# An antibody Fv against a CheW-like domain

The target was a CheW-like domain-containing protein from Methylococcales, possibly one domain of a longer chain. Everything said here about structures and binding comes from computed predictions, not from measurements.

Target sequence: MHANPVDNMELPDSFAVLIFAGLQLLIPQNDIFSLEPTIDMTPAALSIGGVGQLQQSNQAYALYALSAELTLLNSCPESYRIAVLMKNVNPVYGVLCEQIDTIKRDQLSIHPVPAAMRRENSPLLALALVGEEVRYISSANALSRLLSH

Starting Fv: VH: EVQLQESGPSLVKPSQTLSLTCSVTGDSITSNRWSWIRKFPGNKLEYMGYIYPNGRTYYHPSLKSRISITRDTSKNQHYLQLSSVTTEDTATYYCANFQLDYWGEGTLVTVSA VL: DIVLTQSPATLSVTPGDSVSLSCRASQSVLSLLHWYQQKSHESPRLLIKYASELASGIPSRFSGSGSGTDFTLSINSVETEDFGMYFCQQRAFRPYTFGGGTKLEIK

The two are predicted to dock like this:
């Protein structure tokens, strides 16, 4: 019998839904350190990546904006009004988004990432279906793969 | 260990400005955001605002016209000013770090004629 | 503003009892909900951060659960030092708000 990798995955009971560029990206709520308004962002130091930074708890959180294709943008879109700062990752970082919401796991039909979509350093852990809509499941650790220098 | 201590007058007359100092030891105030919180009679807590190391502030919208939070990094202190006070501003005032895991002892300020 | 409604307002118990305190948010605060204890003439003390993480130095008889809008603080086998006020606080969205509190008192 072939085990479905998603059936063996430790998934939380609920997710934060990061909304940007028509994408819905689900991450565990416990991966979030804080939500900050993007207007508080300052320019990133040369040693810090991202499109800006936020200082918090003696640490500079590099802030990253992602496209609908989950690629790094060179600047923060005006509609990305929320900075989501991640915890339990090293180095620390945040992701900018337009809106944030929540969804419970029992509202989702969770599926493994198709083989054709699997790529080295992909942040995707699974796909979720809500009706006809596809949503992406990731985590703070998985997203950090996009941010390697 | 981080320690915070509020100081200032315990009695303020209506229409005056309430002014408090928070002295921080065991950490630099440039390391974090710093908060003011007050507790009214009847156990109602209100988050008043915070200040960043660079001086940028956030204020509760209901207080925005009357509140000022400032700091002096050389003294490792931050300050609360609340203008045009009324008896409804009578409360215990606390300073704390942004995460609210370190709190001052609190100081009761009574607004009375 | 996000309103946090705590229930019950007062909970009278005997030491050794296990209890649960409720905090309900008027809209989702994710897991950015924290619990504080305040005894008479003391400053608030952080018990639980991020809905379920035990703060440093807090006994394991305290635990927290929930996400989104419904949160619970549980005390397994209440001890005499646990009597006092308990507040929930959200820091998901400004203005940050506190619940009205639950008083835990000896029966």
């Amino acid at each position: 019998m072939h085990a479905n990798p998603v059936d063996n995955m430790e998934l939380p009971d609920s997710f934060a839904v990061l909304i940007f560029a028509g994408l819905q990206l689900l991450i565990p709520q416990n991966d979030i350190f804080s939500l900050e308004p993007t207007i508080d962002m300052t320019p990133a130091a040369l040693s810090i990546g991202g499109v800006g930074q936020l200082q918090q708890s003696n640490q500079a959180y590099a802030l990253y904006a992602l496209s609908a294709e989950l690629t790094l943008l060179n600047s923060c879109p005006e509609s990305y009004r929320i900075a989501v700062l991640m915890k339990n990752v090293n180095p620390v970082y945040g992701v900018l988004c337009e809106q944030i919401d929540t969804i419970k796991r029992d509202q989702l039909s969770i599926h493994p990432v198709p083989a054709a979509m699997r790529r080295e350093n992909s942040p995707l852990l699974a796909l979720a279906l809500v009706g006809e809509e596809v949503r992406y499941i990731s985590s703070a650790n998985a997203l950090s793969r996009l941010l390697s220098h | 260990e981080v320690q915070l201590q509020e100081s200032g007058p315990s009695l303020v007359k209506p229409s005056q400005t309430l002014s408090l100092t928070c002295s921080v030891t065991g950490d630099s105030i440039t390391s974090n955001r710093w908060s003011w919180i007050r507790k009214f009679p009847g156990n109602k807590l209100e988050y008043m605002g915070y200040i960043y190391p660079n001086g940028r502030t956030y204020y509760h919208p209901s207080l925005k016209s009357r509140i000022s939070i400032t700091r002096d990094t050389s003294k490792n202190q931050h300050y609360l000013q609340l203008s045009s006070v009324t008896t409804e501003d009578t409360a215990t005032y606390y300073c704390a770090n942004f995460q609210l895991d370190y709190w001052g002892e609190g100081t009761l300020v009574t607004v009375s004629a | 503003d996000i309103v946090l409604t705590q229930s019950p307002a007062t909970l009278s118990v005997t030491p050794g009892d296990s209890v649960s305190l409720s905090c309900r948010a008027s809209q989702s605060v994710l897991s950015l909900l924290h619990w504080y204890q305040q005894k008479s003439h003391e400053s608030p003390r952080l018990l639980i951060k991020y809905a379920s993480e035990l703060a440093s130095g807090i006994p394991s008889r305290f635990s927290g659960s929930g996400s989104g809008t419904d949160f619970t603080l549980s005390i397994n086998s209440v001890e005499t030092e646990d009597f006092g006020m308990y507040f929930c606080q959200q820091r998901a969205f400004r203005p940050y708000t506190f619940g009205g509190g639950t008083k835990l008192e000896i029966k």

Numbering is sequential along each chain rather than by an antibody scheme. Binder residues carry the label VH or VL, and unlabelled residues belong to the target.

In the starting model, the VH loops lay over a polar surface formed by Glu36, Asp40 and the stretch from Gln56 to Asn58. The VL loops covered a hydrophobic patch around Leu35 and Ile100, with polar contacts at its rim and a salt bridge to Lys87. Each mutant was made from the best design so far, called the reference, and compared with it.

## The polar surface and the neighbouring patch

The first mutant was VH Ser31→His/VH Arg56→Asn. The serine had rested against Asn58, sharing a backbone hydrogen bond with it, and the arginine had formed a salt bridge with Asp40. The pair was predicted to impair binding severely and was discarded. No reliable pose emerged, so either the lost charge or the larger side chain beside Asn58 could have been responsible.

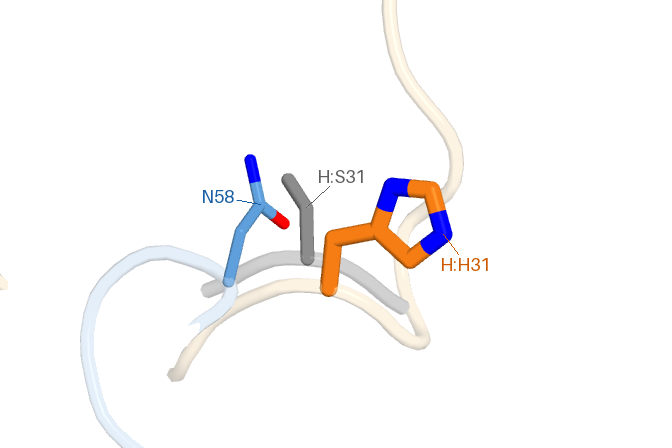
VH Ser31→His beside Asn58, with the old side chain in gray, the new one in orange and target residues in blue. In every panel, a dashed line is a polar contact in that particular model; the description keeps to bonds found in a majority of the models.

In VH Arg33→Lys/VH Phe98→Val/VH Gln99→Asn, the arginine had bonded to Glu36 and Gln56, the phenylalanine had lain against Gln56, and the glutamine had hydrogen-bonded to Ser57. The mutant was about level by the score, and the reference stood. Lysine preserved both of the arginine's interactions, while valine made no lasting contact and asparagine only grazed the target. The two lost contacts apparently contributed little.

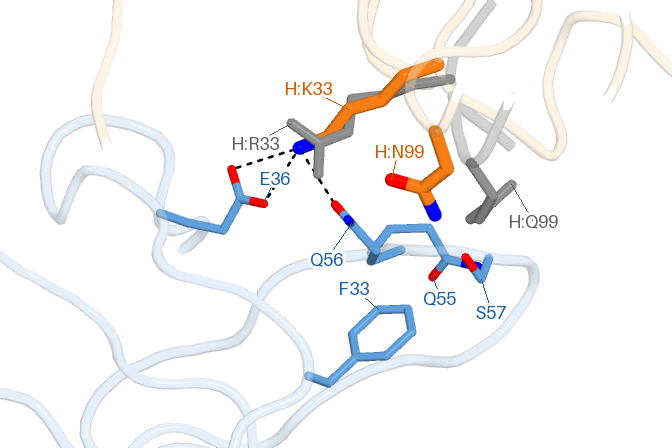
VH Arg33→Lys and VH Gln99→Asn with Phe33, Glu36, Gln56 and Ser57.

VH Tyr52→Lys/VH Phe98→Gly/VL Leu32→Phe altered residues that had touched, respectively, Asp40, Gln56 and the segment comprising Ile32, Ser34 and Leu35. The modelled interface deteriorated sharply, and the edits were dropped. With no dependable pose, the cause remained open. Losing the tyrosine's hydrogen bond, loosening a loop with glycine and crowding the patch with a ring were all plausible.

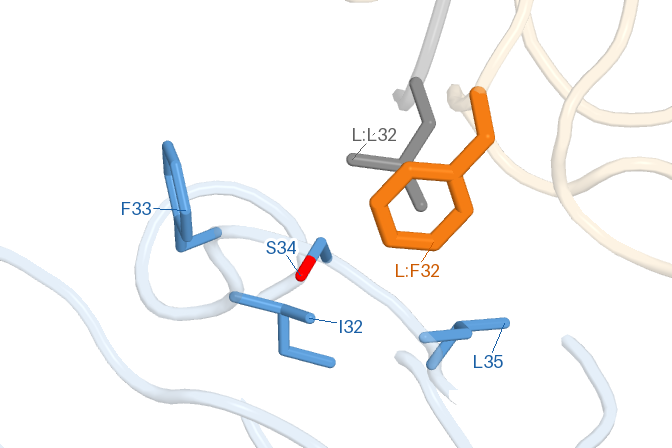
VL Leu32→Phe beside target residues Ile32, Phe33, Ser34 and Leu35.

## The VL face, from Ile100 to Lys87

VL Leu30→Ile changed a side chain that had nestled against Leu35, Ile100 and Thr102. This edit was predicted to improve binding, and the mutant became the reference. Isoleucine kept Ile100 but otherwise touched Ala16 and Asp101, while VL Ser31 shifted its hydrogen bonding toward the backbone of Gln29. Since the two side chains are equal in size and similarly hydrophobic, the earlier branch point of isoleucine probably fitted this surface better.

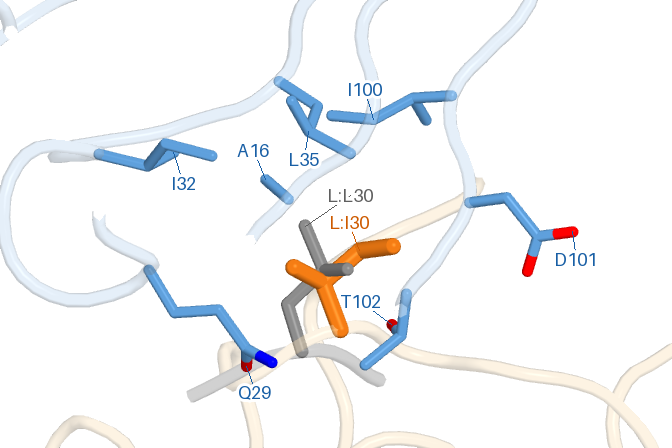
VL Leu30→Ile among Ala16, Leu35, Ile100, Asp101 and Thr102.

VL Glu53→Ser replaced the salt-bridge partner of Lys87. The mutant was predicted to bind more weakly and was set aside. Serine held no steady contact, and VL Tyr50 also lost touch with Lys87. The glutamate's charge and reach likely secured this edge of the interface.

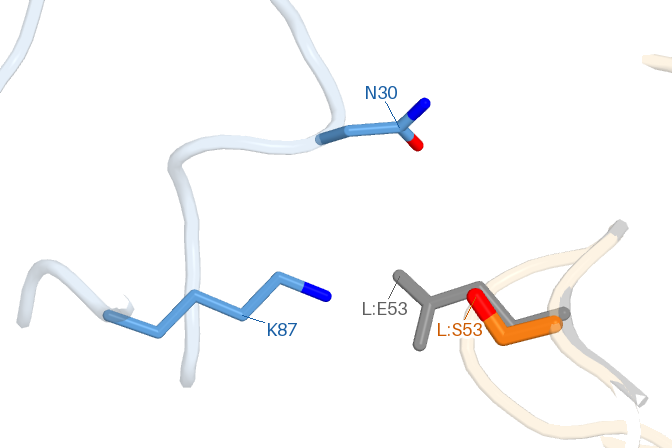
VL Glu53→Ser near Asn30 and Lys87.

In VL Leu32→Ile/VL Ser52→Tyr, the leucine had covered Ile32, Ser34 and Leu35, whereas the serine had only brushed Asn30. The result was far inferior by the score and was not kept. Tyrosine gained packing and a hydrogen bond at Asn30, but isoleucine reached only Leu35, and VL Ser28 lost its bond to Thr102. The bulky ring may have displaced neighbouring contacts, although the two edits were not separated.

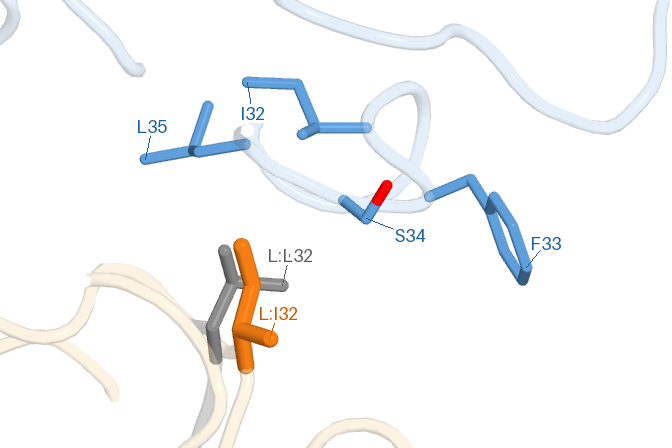
VL Leu32→Ile beside target residues Ile32, Phe33, Ser34 and Leu35.

## Around Asn58, Asp40 and Lys87

VH Asp27→Gln involved a residue at the very fringe of Asn58. Predicted binding was essentially unchanged, so the reference remained. Glutamine found no stable partner, suggesting that the position lay too far out to matter.

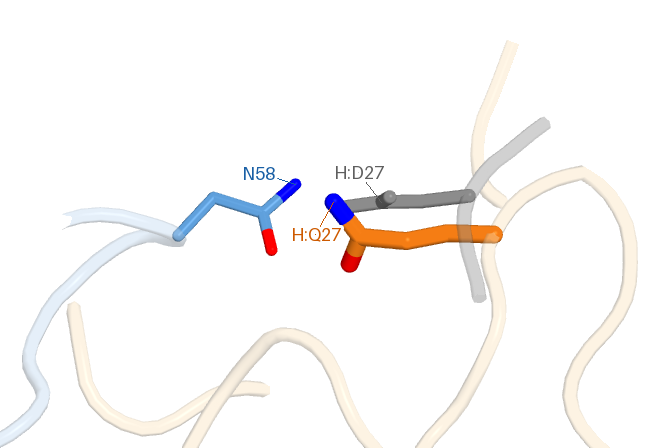
VH Asp27→Gln near Asn58.

VH Tyr50→Arg/VH Arg56→Leu/VL Tyr50→Gln spanned both chains. The VH tyrosine had skimmed Asp40, the arginine had lain against Asp40 and bonded to its backbone, and the VL tyrosine had touched Phe33 and Lys87 while bonding to the Phe33 backbone. The modelled interface deteriorated greatly, and the mutant was rejected. It yielded no trustworthy pose. Both mutants lacking VH Arg56 had now fared badly, which hinted at a need for that residue without isolating it.

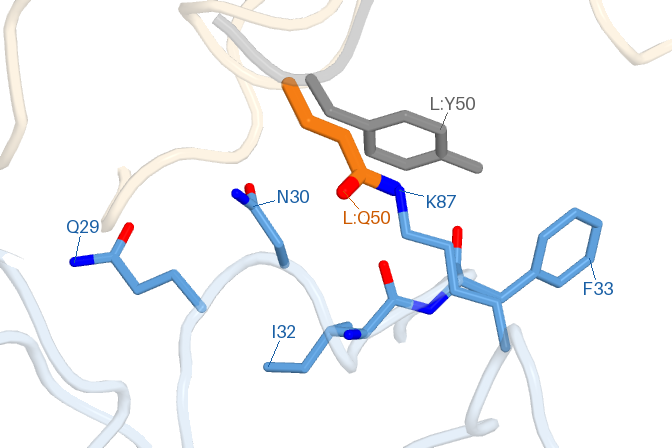
VL Tyr50→Gln laid onto the reference pose, with Gln29, Asn30, Phe33 and Lys87.

In VH Ser31→Asn/VL Glu53→Arg/VL Ala92→Phe, the serine had engaged Asn58, the glutamate had paired with Lys87, and the alanine had lightly touched Leu35. Much weaker binding was predicted, and none of the edits was retained. Again the pose was uncertain. Arginine facing Lys87 would turn attraction into repulsion, consistent with the cost of serine there, but the other two enlargements could also have contributed.

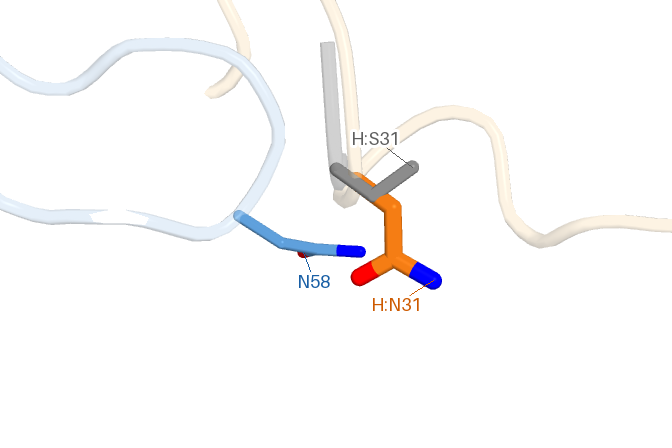
VH Ser31→Asn laid onto the reference pose, beside Asn58.

## The rims at Gln29 and Ser57

VH Asn32→Asp/VL Ser31→Asn changed a residue in marginal contact with Ser57 and another that had leaned on Gln29 and bonded to its backbone. Superior by the score, this mutant became the reference. Aspartate still only grazed Ser57, while the new asparagine kept the Gln29 contacts and added a hydrogen bond to Asn30. VH Tyr50 gained a bond to Asp40, though VH Gln99 lost its bond to Ser57. The longer amide may have suited the polar rim, but neither edit could be credited alone.

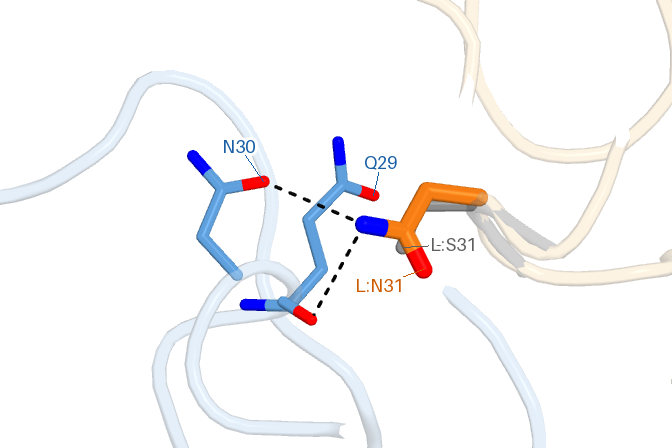
VL Ser31→Asn with Gln29 and Asn30.

In VH Phe98→Ser/VL Tyr50→Leu/VL Arg94→Gln, the phenylalanine had by now only faint contact with Glu36 and Gln56. The tyrosine had packed and hydrogen-bonded at Phe33, and the arginine had touched Pro37 and formed a salt bridge with Asp40. The mutant was predicted to bind more tightly, and all three edits were carried forward. Serine met Gln56 and hydrogen-bonded to Ser57, leucine lay against Lys87, and glutamine barely reached Pro37. VH Ser31, VH Asp32 and VH Tyr50 also gained contacts. A small polar side chain may have let VH settle closer, and the combination evidently tolerated losing one salt bridge to Asp40.

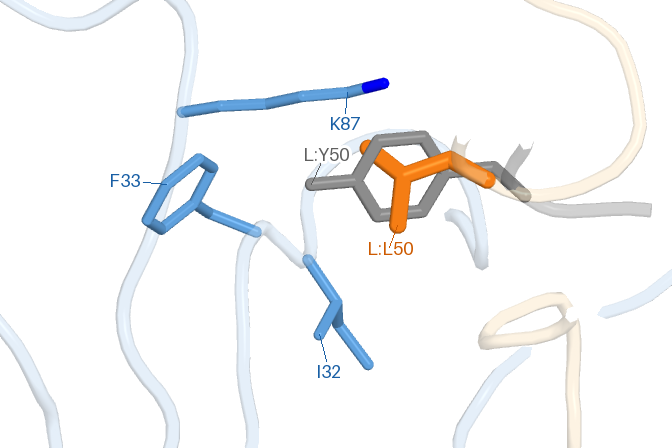
VL Tyr50→Leu with target residues Ile32, Phe33 and Lys87.

## The first VH loop and the Gln55–Asn58 stretch

In VH Asp32→Glu/VL Leu32→Val, the aspartate had rested on Gln56 and bonded to the Ser57 backbone, and the leucine had touched Ile32 and Leu35. The modelled interface neither improved nor deteriorated appreciably, leaving the reference in place. Glutamate preserved the Ser57 bond and valine the Leu35 contact, which may have been the essential parts. Valine's acceptance also cast suspicion on VL Ser52→Tyr, rather than the branched isoleucine, in the earlier pair.

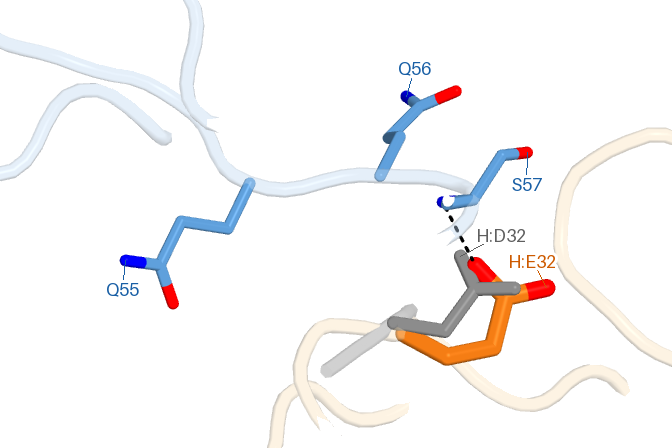
VH Asp32→Glu with Gln55, Gln56 and Ser57.

VH Asp27→Gln/VH Arg33→Gln/VH Asn54→Val replaced a fringe contact with Asn58, the salt bridge to Glu36, and hydrogen bonds to Thr42 and the Asp40 backbone. The score was about the same, and the edits were not adopted. Both glutamines made only glancing contacts, and valine lay against Thr42. New hydrogen bonds from VH Gln99 and VL Arg91 to Ser34 may have offset the losses.

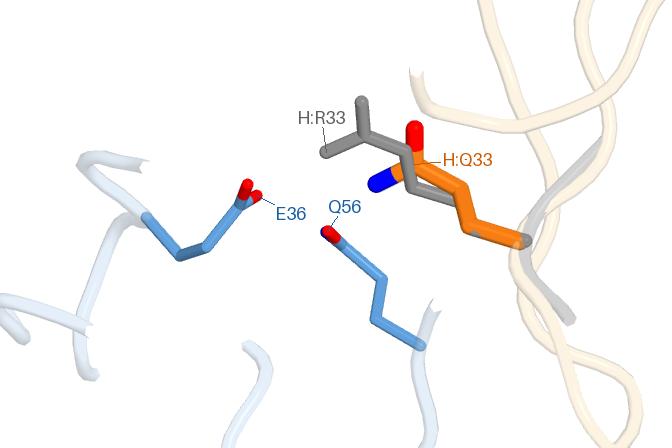
VH Arg33→Gln with Glu36 and Gln56.

VH Asp32→Leu exchanged the carboxylate beside Gln56 and Ser57 for a hydrocarbon of similar size. It was predicted to impair binding, and the reference was kept. Leucine merely brushed Asn58, and the adjacent VH Ser31 lost its contacts with Gln55 and Asn58. Since asparagine, aspartate and glutamate had all been accommodated here, a polar side chain probably helped hold the loop against the target.

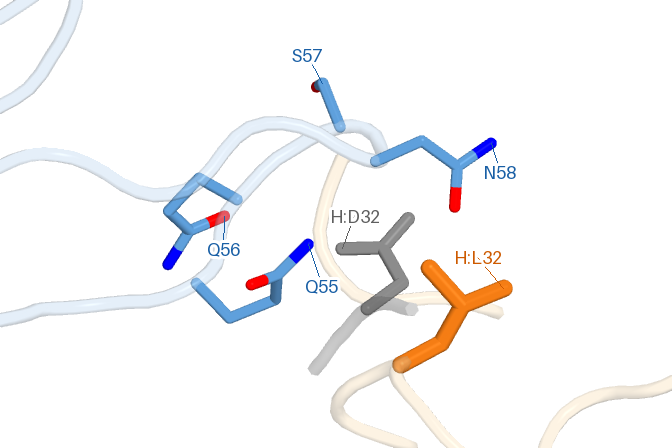
VH Asp32→Leu with Gln55, Gln56, Ser57 and Asn58.

## The resulting complex

The best design carried VH Asn32→Asp/VH Phe98→Ser and VL Leu30→Ile/VL Ser31→Asn/VL Tyr50→Leu/VL Arg94→Gln. It was far superior to the start by the score, and its interface was predicted with confidence.

Final Fv: VH: EVQLQESGPSLVKPSQTLSLTCSVTGDSITSDRWSWIRKFPGNKLEYMGYIYPNGRTYYHPSLKSRISITRDTSKNQHYLQLSSVTTEDTATYYCANSQLDYWGEGTLVTVSA VL: DIVLTQSPATLSVTPGDSVSLSCRASQSVINLLHWYQQKSHESPRLLIKLASELASGIPSRFSGSGSGTDFTLSINSVETEDFGMYFCQQRAFQPYTFGGGTKLEIK

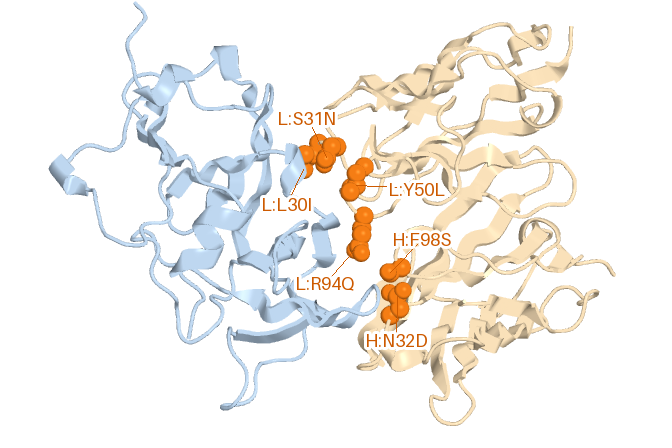
The whole final complex, with the target in pale blue, the binder in pale orange and side chains that differ from the start as orange spheres.

## What the target asked of a binder

The predictions favored aliphatic side chains at VL positions 30 and 32, with VL Phe93 helping to cover Leu35 and Ile100. Single edits supported isoleucine at VL position 30, glutamate at VL position 53 opposite Lys87, and a polar residue such as aspartate at VH position 32.

Evidence from combined edits was less direct. It favored serines at VH positions 31 and 98 along Gln55–Asn58, asparagine at VL position 31 beside Gln29 and Asn30, and leucine at VL position 50. It also favored keeping VH Tyr50, VH Tyr52 and VH Arg56 around Asp40. VH Asp27 mattered little, and the salt bridges from VH Arg33 and VL Arg94 appeared dispensable in the combinations tried.

The models argued against removing the acid facing Lys87 or placing a hydrophobic residue at VH position 32. More tentatively, they discouraged enlarging VH Ser31 or introducing aromatic rings at VL positions 32, 52 and 92.